# Side-chain replacements in a minibinder against ribonuclease

Ribonuclease target sequence: MSQETQNTTNKTRRTKQQPPLNKWFDYDSSCLEIGIDEAGRGPMLGRVYAAAVILPKEGDFKHDLMKDSKRFHSDKKIREAAEYIKKNAIAYHVAFSSEETIDQINIRNATHRAMHDAIRELIKPSENYQLLVDGNDFKPFTTFSDINGLVQIPHICIEGGDNKYTAIAAASILAKVERDNYIAKICNDNPELDVRYDILKNKGYGTKTHHEGIYKYGITKYHRKTFGVCRNYTVVNDPSVKN

Starting binder sequence: MSEEERDALEQYLAAALIALKSINAFNRFLRQLAELLREEGKDEVLREFKRQRSAELRRRGMREFERELRRII

Backbone model:
Amino acid sequence: MSQETQNTTNKTRRTKQQPPLNKWFDYDSSCLEIGIDEAGRGPMLGRVYAAAVILPKEGDFKHDLMKDSKRFHSDKKIREAAEYIKKNAIAYHVAFSSEETIDQINIRNATHRAMHDAIRELIKPSENYQLLVDGNDFKPFTTFSDINGLVQIPHICIEGGDNKYTAIAAASILAKVERDNYIAKICNDNPELDVRYDILKNKGYGTKTHHEGIYKYGITKYHRKTFGVCRNYTVVNDPSVKN
Amino acid sequence: MSEEERDALEQYLAAALIALKSINAFNRFLRQLAELLREEGKDEVLREFKRQRSAELRRRGMREFERELRRII
């Protein structure tokens, strides 16, 4: 079917529908494409996560299941997509930077460190790679191997990339799910986090209920002490909030 | 050093850990790093790399590697 037919159909009634994501930045290249994205850069509580994903060029991988993690409206569906990626990707790795690291080196550097850690765990010396990084800001990644020596792996930053390439969308899904798992875990271990700050719902973002909790109770060890209003408070030593 | 240079230094320190698998790999890494940084006029970055890696190698008792670090850069 011609591309012209699809374009005509989309033109008249597709203002709310997303176009299919691109599968490949450079299909004909011998390089393996690594999609990279983060989750949790903006919250004032919790870790920042980054994922790196390589999707297969051969076989029946269901690229149409890959969409921006923010477009999943069901926890069940995003988790199903994450399990599909883990089972069917060529490789993936998810890394994070802690709340303390974020405070020590700032959120930009902490995010890039998590991305670099995910890439480092995923790559092999025998392969050539192209990094596809969501956004417009990425510190180049340099590594070493016996085969290639000191190498800077080529990258391209793609604004809104999680809505443009399926490998980046897959990374967004994995990063979000692992961060949500962390949020659920700390709330299970420390029930007062959800009671006081509404964390299960807001995921650490600066909602009205989160701010109200901070005003009333101060901040916890899970808060990013250098973020916004958190700078005005000290960590509360509360026996009901486990270390 | 600039923020960009400190970020690059962190990557070089991490990459050096990979090269510690053998003395030949480490020597190759050091020569390539020195060539790169000297050509770019980044002597401060190279000096700081040397300082931090030397301290780590001494802490770990890795005398042969530390000797090569001093010899090459």

All structures and changes in binding described here are computed predictions, and none has been confirmed by measurement.

## D7E and L36Y

Q: Should the variant with D7E and L36Y bind worse than its parent, the starting design?

A: Yes, it is predicted to bind worse, so the parent stays. Binder Asp7, on helix 1, forms a salt bridge with target Lys139, while binder Leu36, on helix 2, grazes target Leu150. The variant cannot be placed reliably on the target, so contacts cannot show which replacement is responsible.

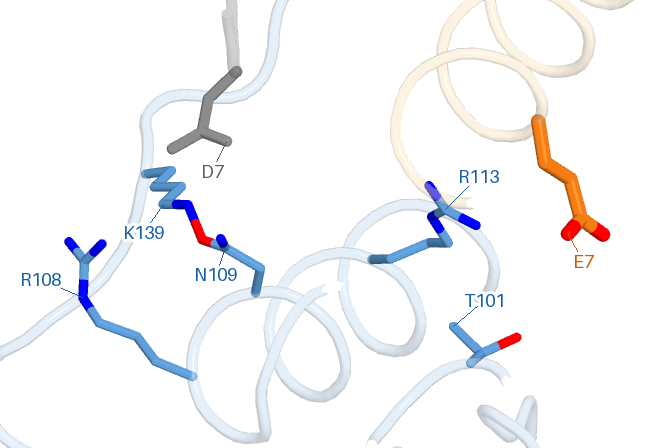
D7E overlaid on the parent's pose, with the old side chain gray, the new one orange, and target residues including Arg113 and Lys139 blue. Only one of the repeated predictions is pictured each time, with dashes for its possible hydrogen bonds; the discussion ignores those that don't recur across predictions.

## A14K

Q: Would the A14K variant bind less well than the parent?

A: No, it is expected to bind better and becomes the parent. On helix 1, Ala14 hardly reaches target Arg120, whereas Lys14 lies against it. Packing by the long side chain may outweigh the repulsion between like charges. Binder Ile18 and Leu33 also gain contacts with target Pro125 and Leu150, respectively.

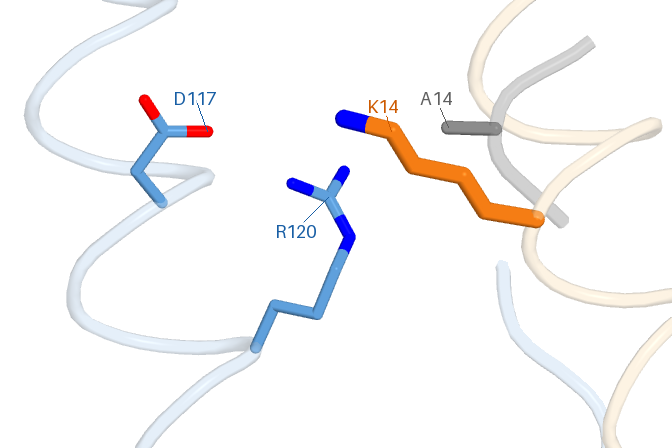
A14K beside target Asp117 and Arg120.

## D7W, Q32D, A34K and R70N

Q: Which binds more strongly, the parent or the variant with D7W, Q32D, A34K and R70N?

A: The variant is predicted to be stronger, and all four replacements carry forward. Binder Asp7 forms salt bridges with target Arg113 and Lys139; Trp7 instead packs against both, and against target Asn109, His112 and His116. Binder Asp32 preserves Gln32's packing and backbone hydrogen bond with target Leu150. Positions 34 (helix 2) and 70 (helix 4) make no lasting contact before or after. The broad tryptophan ring is a plausible contributor, but its effect is not isolated.

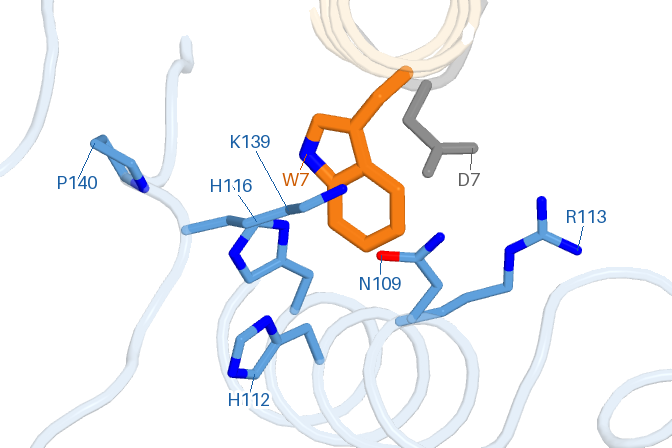
D7W among target Asn109, His112, Arg113, His116 and Lys139.

## E10D and D43E

Q: Is the variant with E10D and D43E a better, worse or equivalent binder?

A: It is a better binder by prediction and becomes the parent. Shortening binder Glu10 to Asp removes a salt bridge from helix 1 to target Arg113. Binder position 43, on helix 3, has no persistent contact in either form. These contacts do not explain the gain.

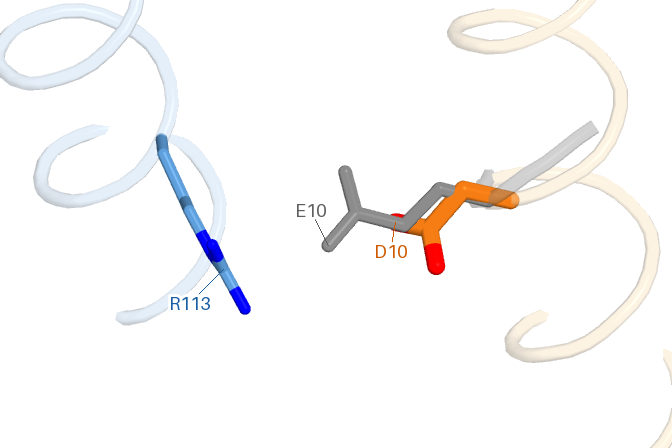
E10D near target Arg113.

## W7E and A15V

Q: Are W7E and A15V together likely to harm binding?

A: Yes, the predicted harm is large, and both are dropped. Binder Glu7 makes a salt bridge to target Lys139 and a hydrogen bond to target Asn109, but gives up tryptophan's packing across the target helix. Further along binder helix 1, Val15 retains alanine's contact with target Thr143 and adds Phe144, which binder Ile18 loses. Lost ring packing, crowding by valine, or both could be responsible.

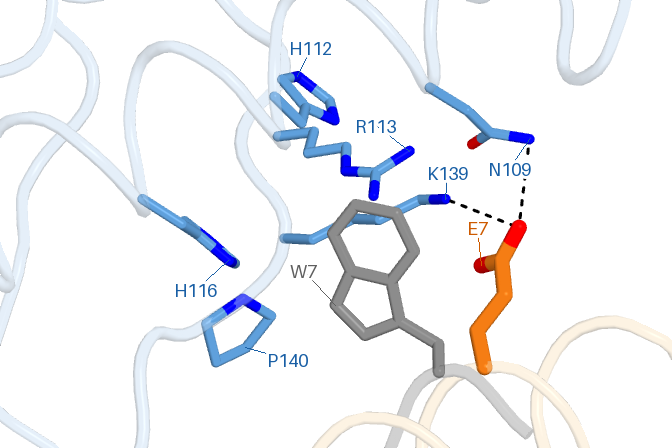
W7E among target Asn109, His112, Arg113, His116 and Lys139.

## R53M

Q: Should the R53M variant bind worse than the parent?

A: Yes, its computed binding is worse, and the parent stands. Neither Arg53 nor Met53, on binder helix 3, holds a contact with the target. Binder Ile18 loses its packing against target Phe144, but the link to this replacement is unclear.

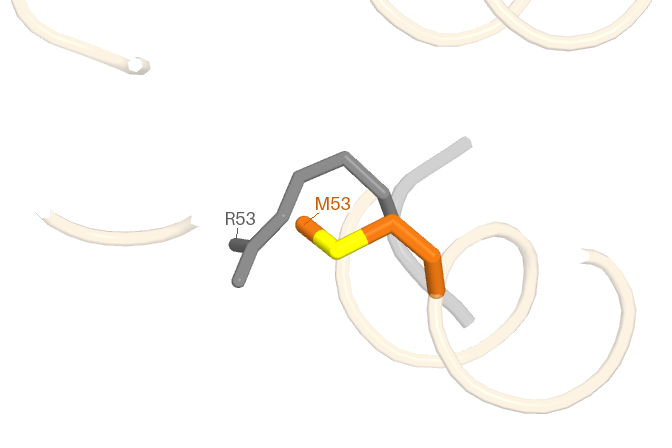
R53M, with no target residue near enough to draw.

## K14W and F29I

Q: Would the variant with K14W and F29I bind less well than the parent?

A: Yes, it is predicted to bind far less well and is set aside. In the parent, Lys14 rests against target Arg120, and Phe29, on helix 2, against target Phe144 and Leu150. No dependable bound arrangement emerges for the variant. A bulky ring may fit poorly at 14, or a smaller, branched side chain may leave a gap at 29.

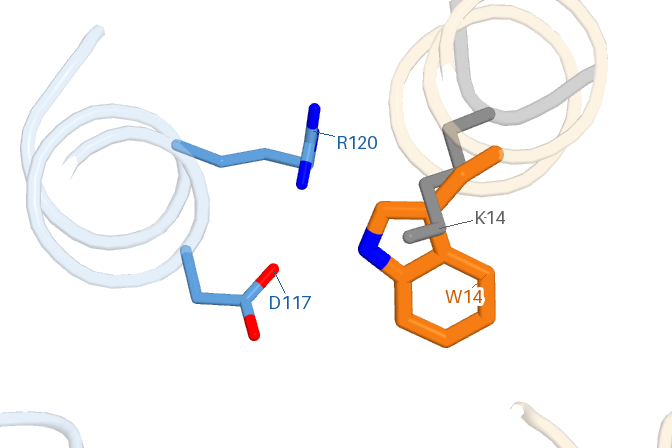
K14W beside target Asp117 and Arg120.

## Y12A

Q: Rank Y12A against the parent: which binds more strongly?

A: The parent does, by a wide predicted margin, and is retained. Binder Tyr12, on helix 1, lies against target Thr142, a contact alanine cannot maintain. Binder Ala15 also loses target Thr143. New polar contacts, including a salt bridge from binder Asp10 to target Arg113, apparently cannot replace packing along this target strand.

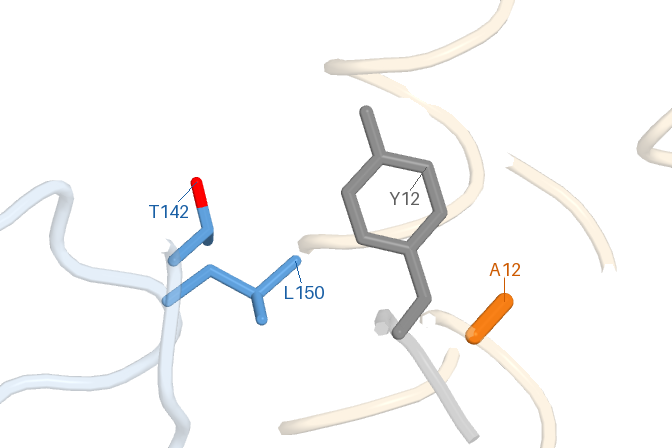
Y12A near target Thr142 and Leu150.

## R28Q

Q: Evaluate R28Q: better binder, worse binder or equivalent?

A: It is modelled as a much worse binder and is discarded. Binder Arg28, on helix 2, packs against target Phe144 and Gly149 and hydrogen-bonds to the backbone of target Asp146. Gln28 only brushes Phe144, suggesting that arginine's reach matters here.

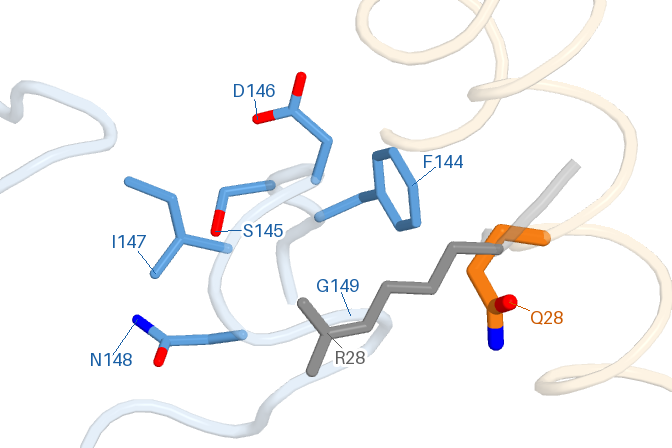
R28Q beside target Phe144, Asp146 and Gly149.

## K14N

Q: Is K14N likely to harm binding?

A: Yes, predicted binding falls sharply, so Lys14 stays. Binder Asn14 removes a positive charge near target Arg113 and Arg120, but scarcely reaches Arg120. A new salt bridge from binder Glu4 to target Arg108 does not rescue it. As with alanine, the side chain seems too short to pack well.

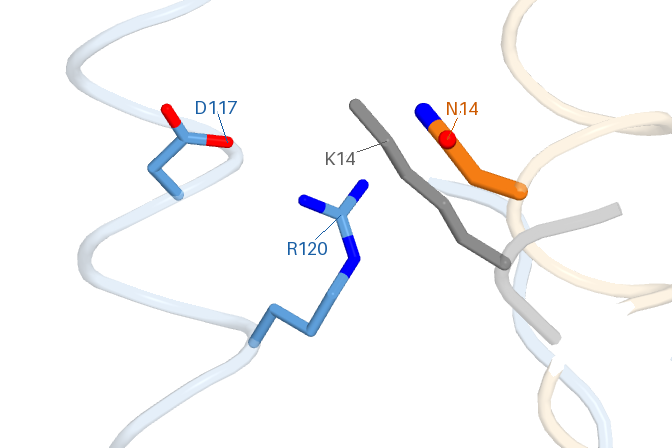
K14N beside target Asp117 and Arg120.

## L36Y

Q: Should the variant with L36Y alone bind worse than the parent?

A: Yes, it is expected to bind far worse, and Leu36 is kept. Binder Leu36 skims target Leu150, while Tyr36 skims target Gln152. Such marginal contacts do not explain so large a loss, though the bigger ring might disturb how helix 2 sits.

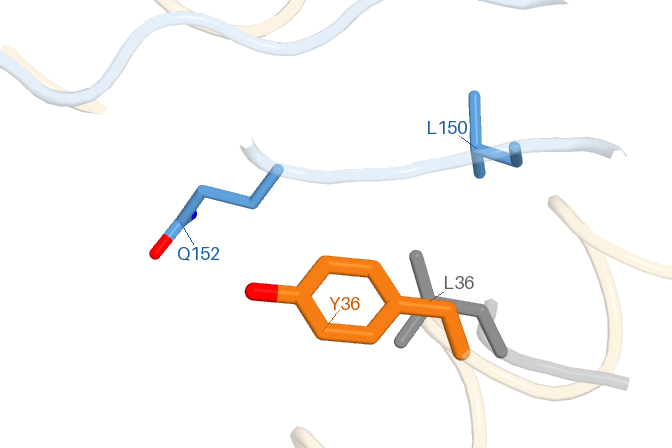
L36Y near target Leu150 and Gln152.

## Q11E, D32Y, E56Y and R60N

Q: Would the variant with Q11E, D32Y, E56Y and R60N bind less well than the parent?

A: Yes, far less well by prediction, and none carries forward. Binder Gln11, on helix 1, hydrogen-bonds to the target backbone at Pro140 and Thr142, as binder Asp32 does at Leu150. Positions 56 and 60, on helix 3, lack stable contacts in the parent. Glutamate lacks glutamine's hydrogen-bond donor, and tyrosine is much bulkier than aspartate, but the variant's placement is too uncertain to assign a cause.

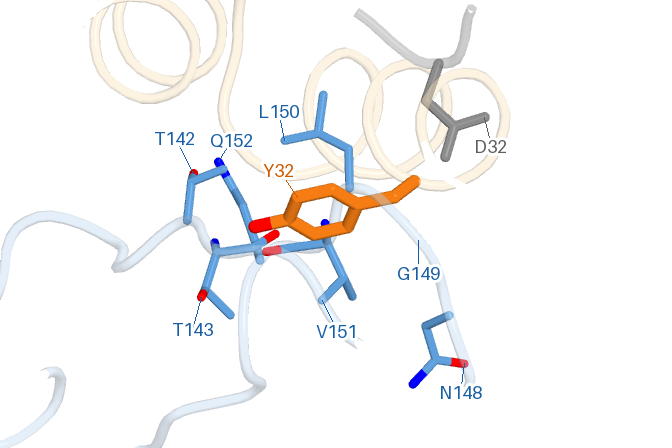
D32Y overlaid on the parent's pose, near target Gly149, Leu150 and Val151.

## S22D and R53M

Q: Which binds more strongly, the parent or the variant with S22D and R53M?

A: The variant is computed to be stronger and becomes the parent. Neither binder position 22, in a loop, nor 53 engages the target consistently before or after, so direct contacts offer no explanation. Since R53M alone fares worse, the benefit probably comes from S22D or from the combination.

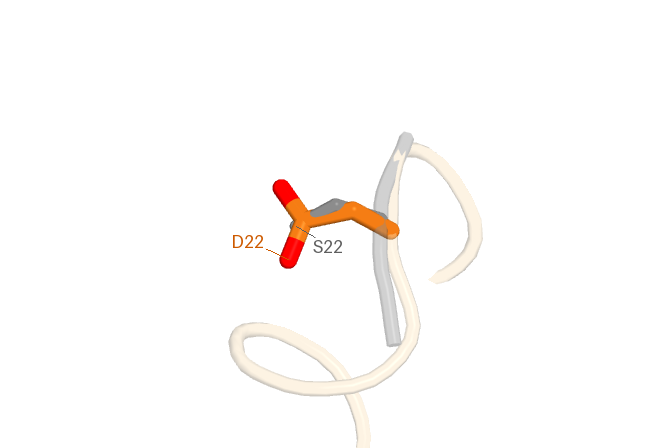
S22D, with no target residue near enough to draw.

## Q11H and A25R

Q: Do Q11H and A25R give a better, worse or equivalent binder?

A: The prediction is a far worse binder, so the parent stays. Binder His11 trades glutamine's bonds to the target backbone for a hydrogen bond to target His116 and packing against His116 and Phe141. On binder helix 2, Arg25 keeps alanine's contact with target Phe144 and gains a salt bridge to target Asp146, which binder Lys21 loses. Swapping one bridge for another may add little, while losing the backbone bonds may be costly.

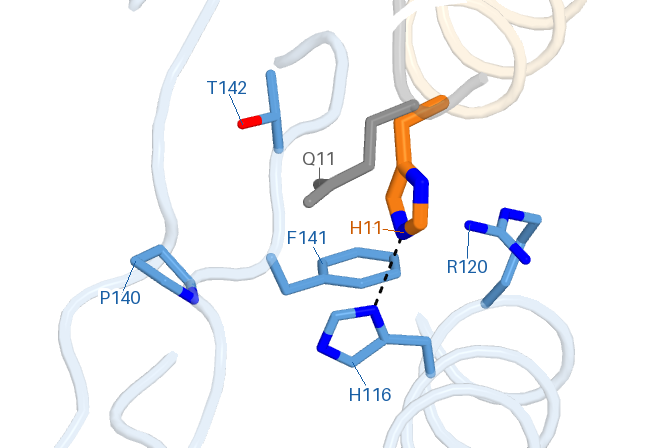
Q11H among target His116, Pro140, Phe141 and Thr142.

## Q11A and F29H

Q: Are Q11A and F29H together likely to harm binding?

A: Yes, severe harm is predicted, and both are rejected. Binder Ala11 cannot make glutamine's side-chain bonds to target Pro140 and Thr142. Binder His29 is more polar than the phenylalanine that meets target Phe144 and Leu150. Either could matter, but there is no trustworthy model of this complex to check.

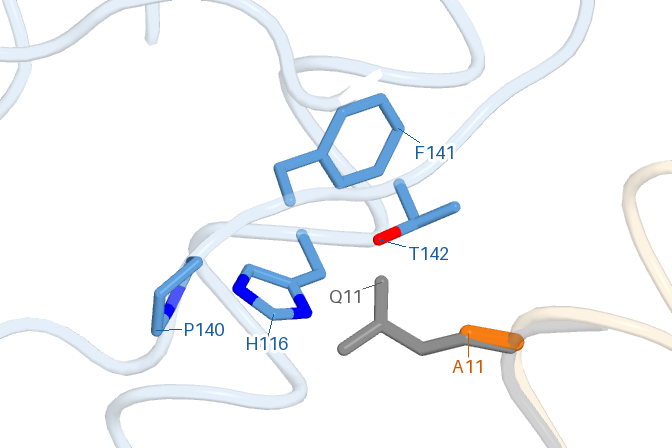
Q11A overlaid on the parent's pose, near target His116, Pro140, Phe141 and Thr142.

## What this target wants from a binder

The best design overall carries D7W, E10D, A14K, S22D, Q32D, A34K, D43E, R53M and R70N. It is predicted to bind far better than the start, with a confidently modelled interface.

Final binder sequence: MSEEERWALDQYLKAALIALKDINAFNRFLRDLKELLREEGKEEVLREFKRQMSAELRRRGMREFERELNRII

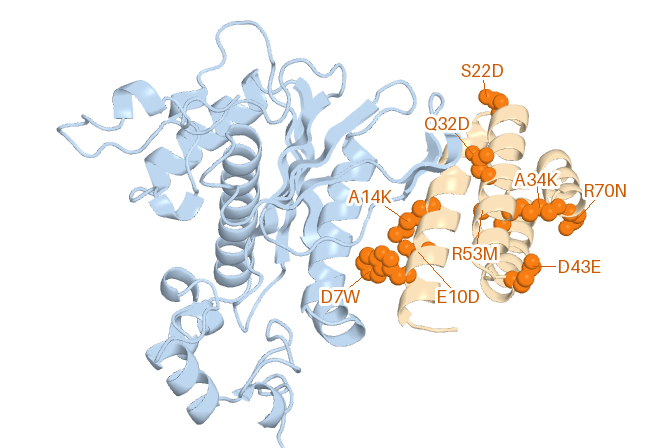
The final complex, with the target pale blue, the binder pale orange, and side chains that differ from the start as orange spheres.

The predictions favor an interface carried by binder helices 1 and 2. Single replacements give the clearest support for Tyr12 against target Thr142, a long Lys14 against target Arg120 despite the like charge, and Arg28 reaching the backbone of target Asp146.

Combined replacements suggest a broad aromatic ring at binder position 7, glutamine at 11 for bonds to the target backbone, and phenylalanine at 29 against target Phe144 and Leu150. They are also consistent with keeping binder Ala15 and Ala25 small and letting Asp32 bond to the target backbone.

The predictions disfavor shortening binder residues 12, 14 or 28, or placing tyrosine at 36. They also caution against giving up close packing or backbone hydrogen bonds merely to gain a salt bridge.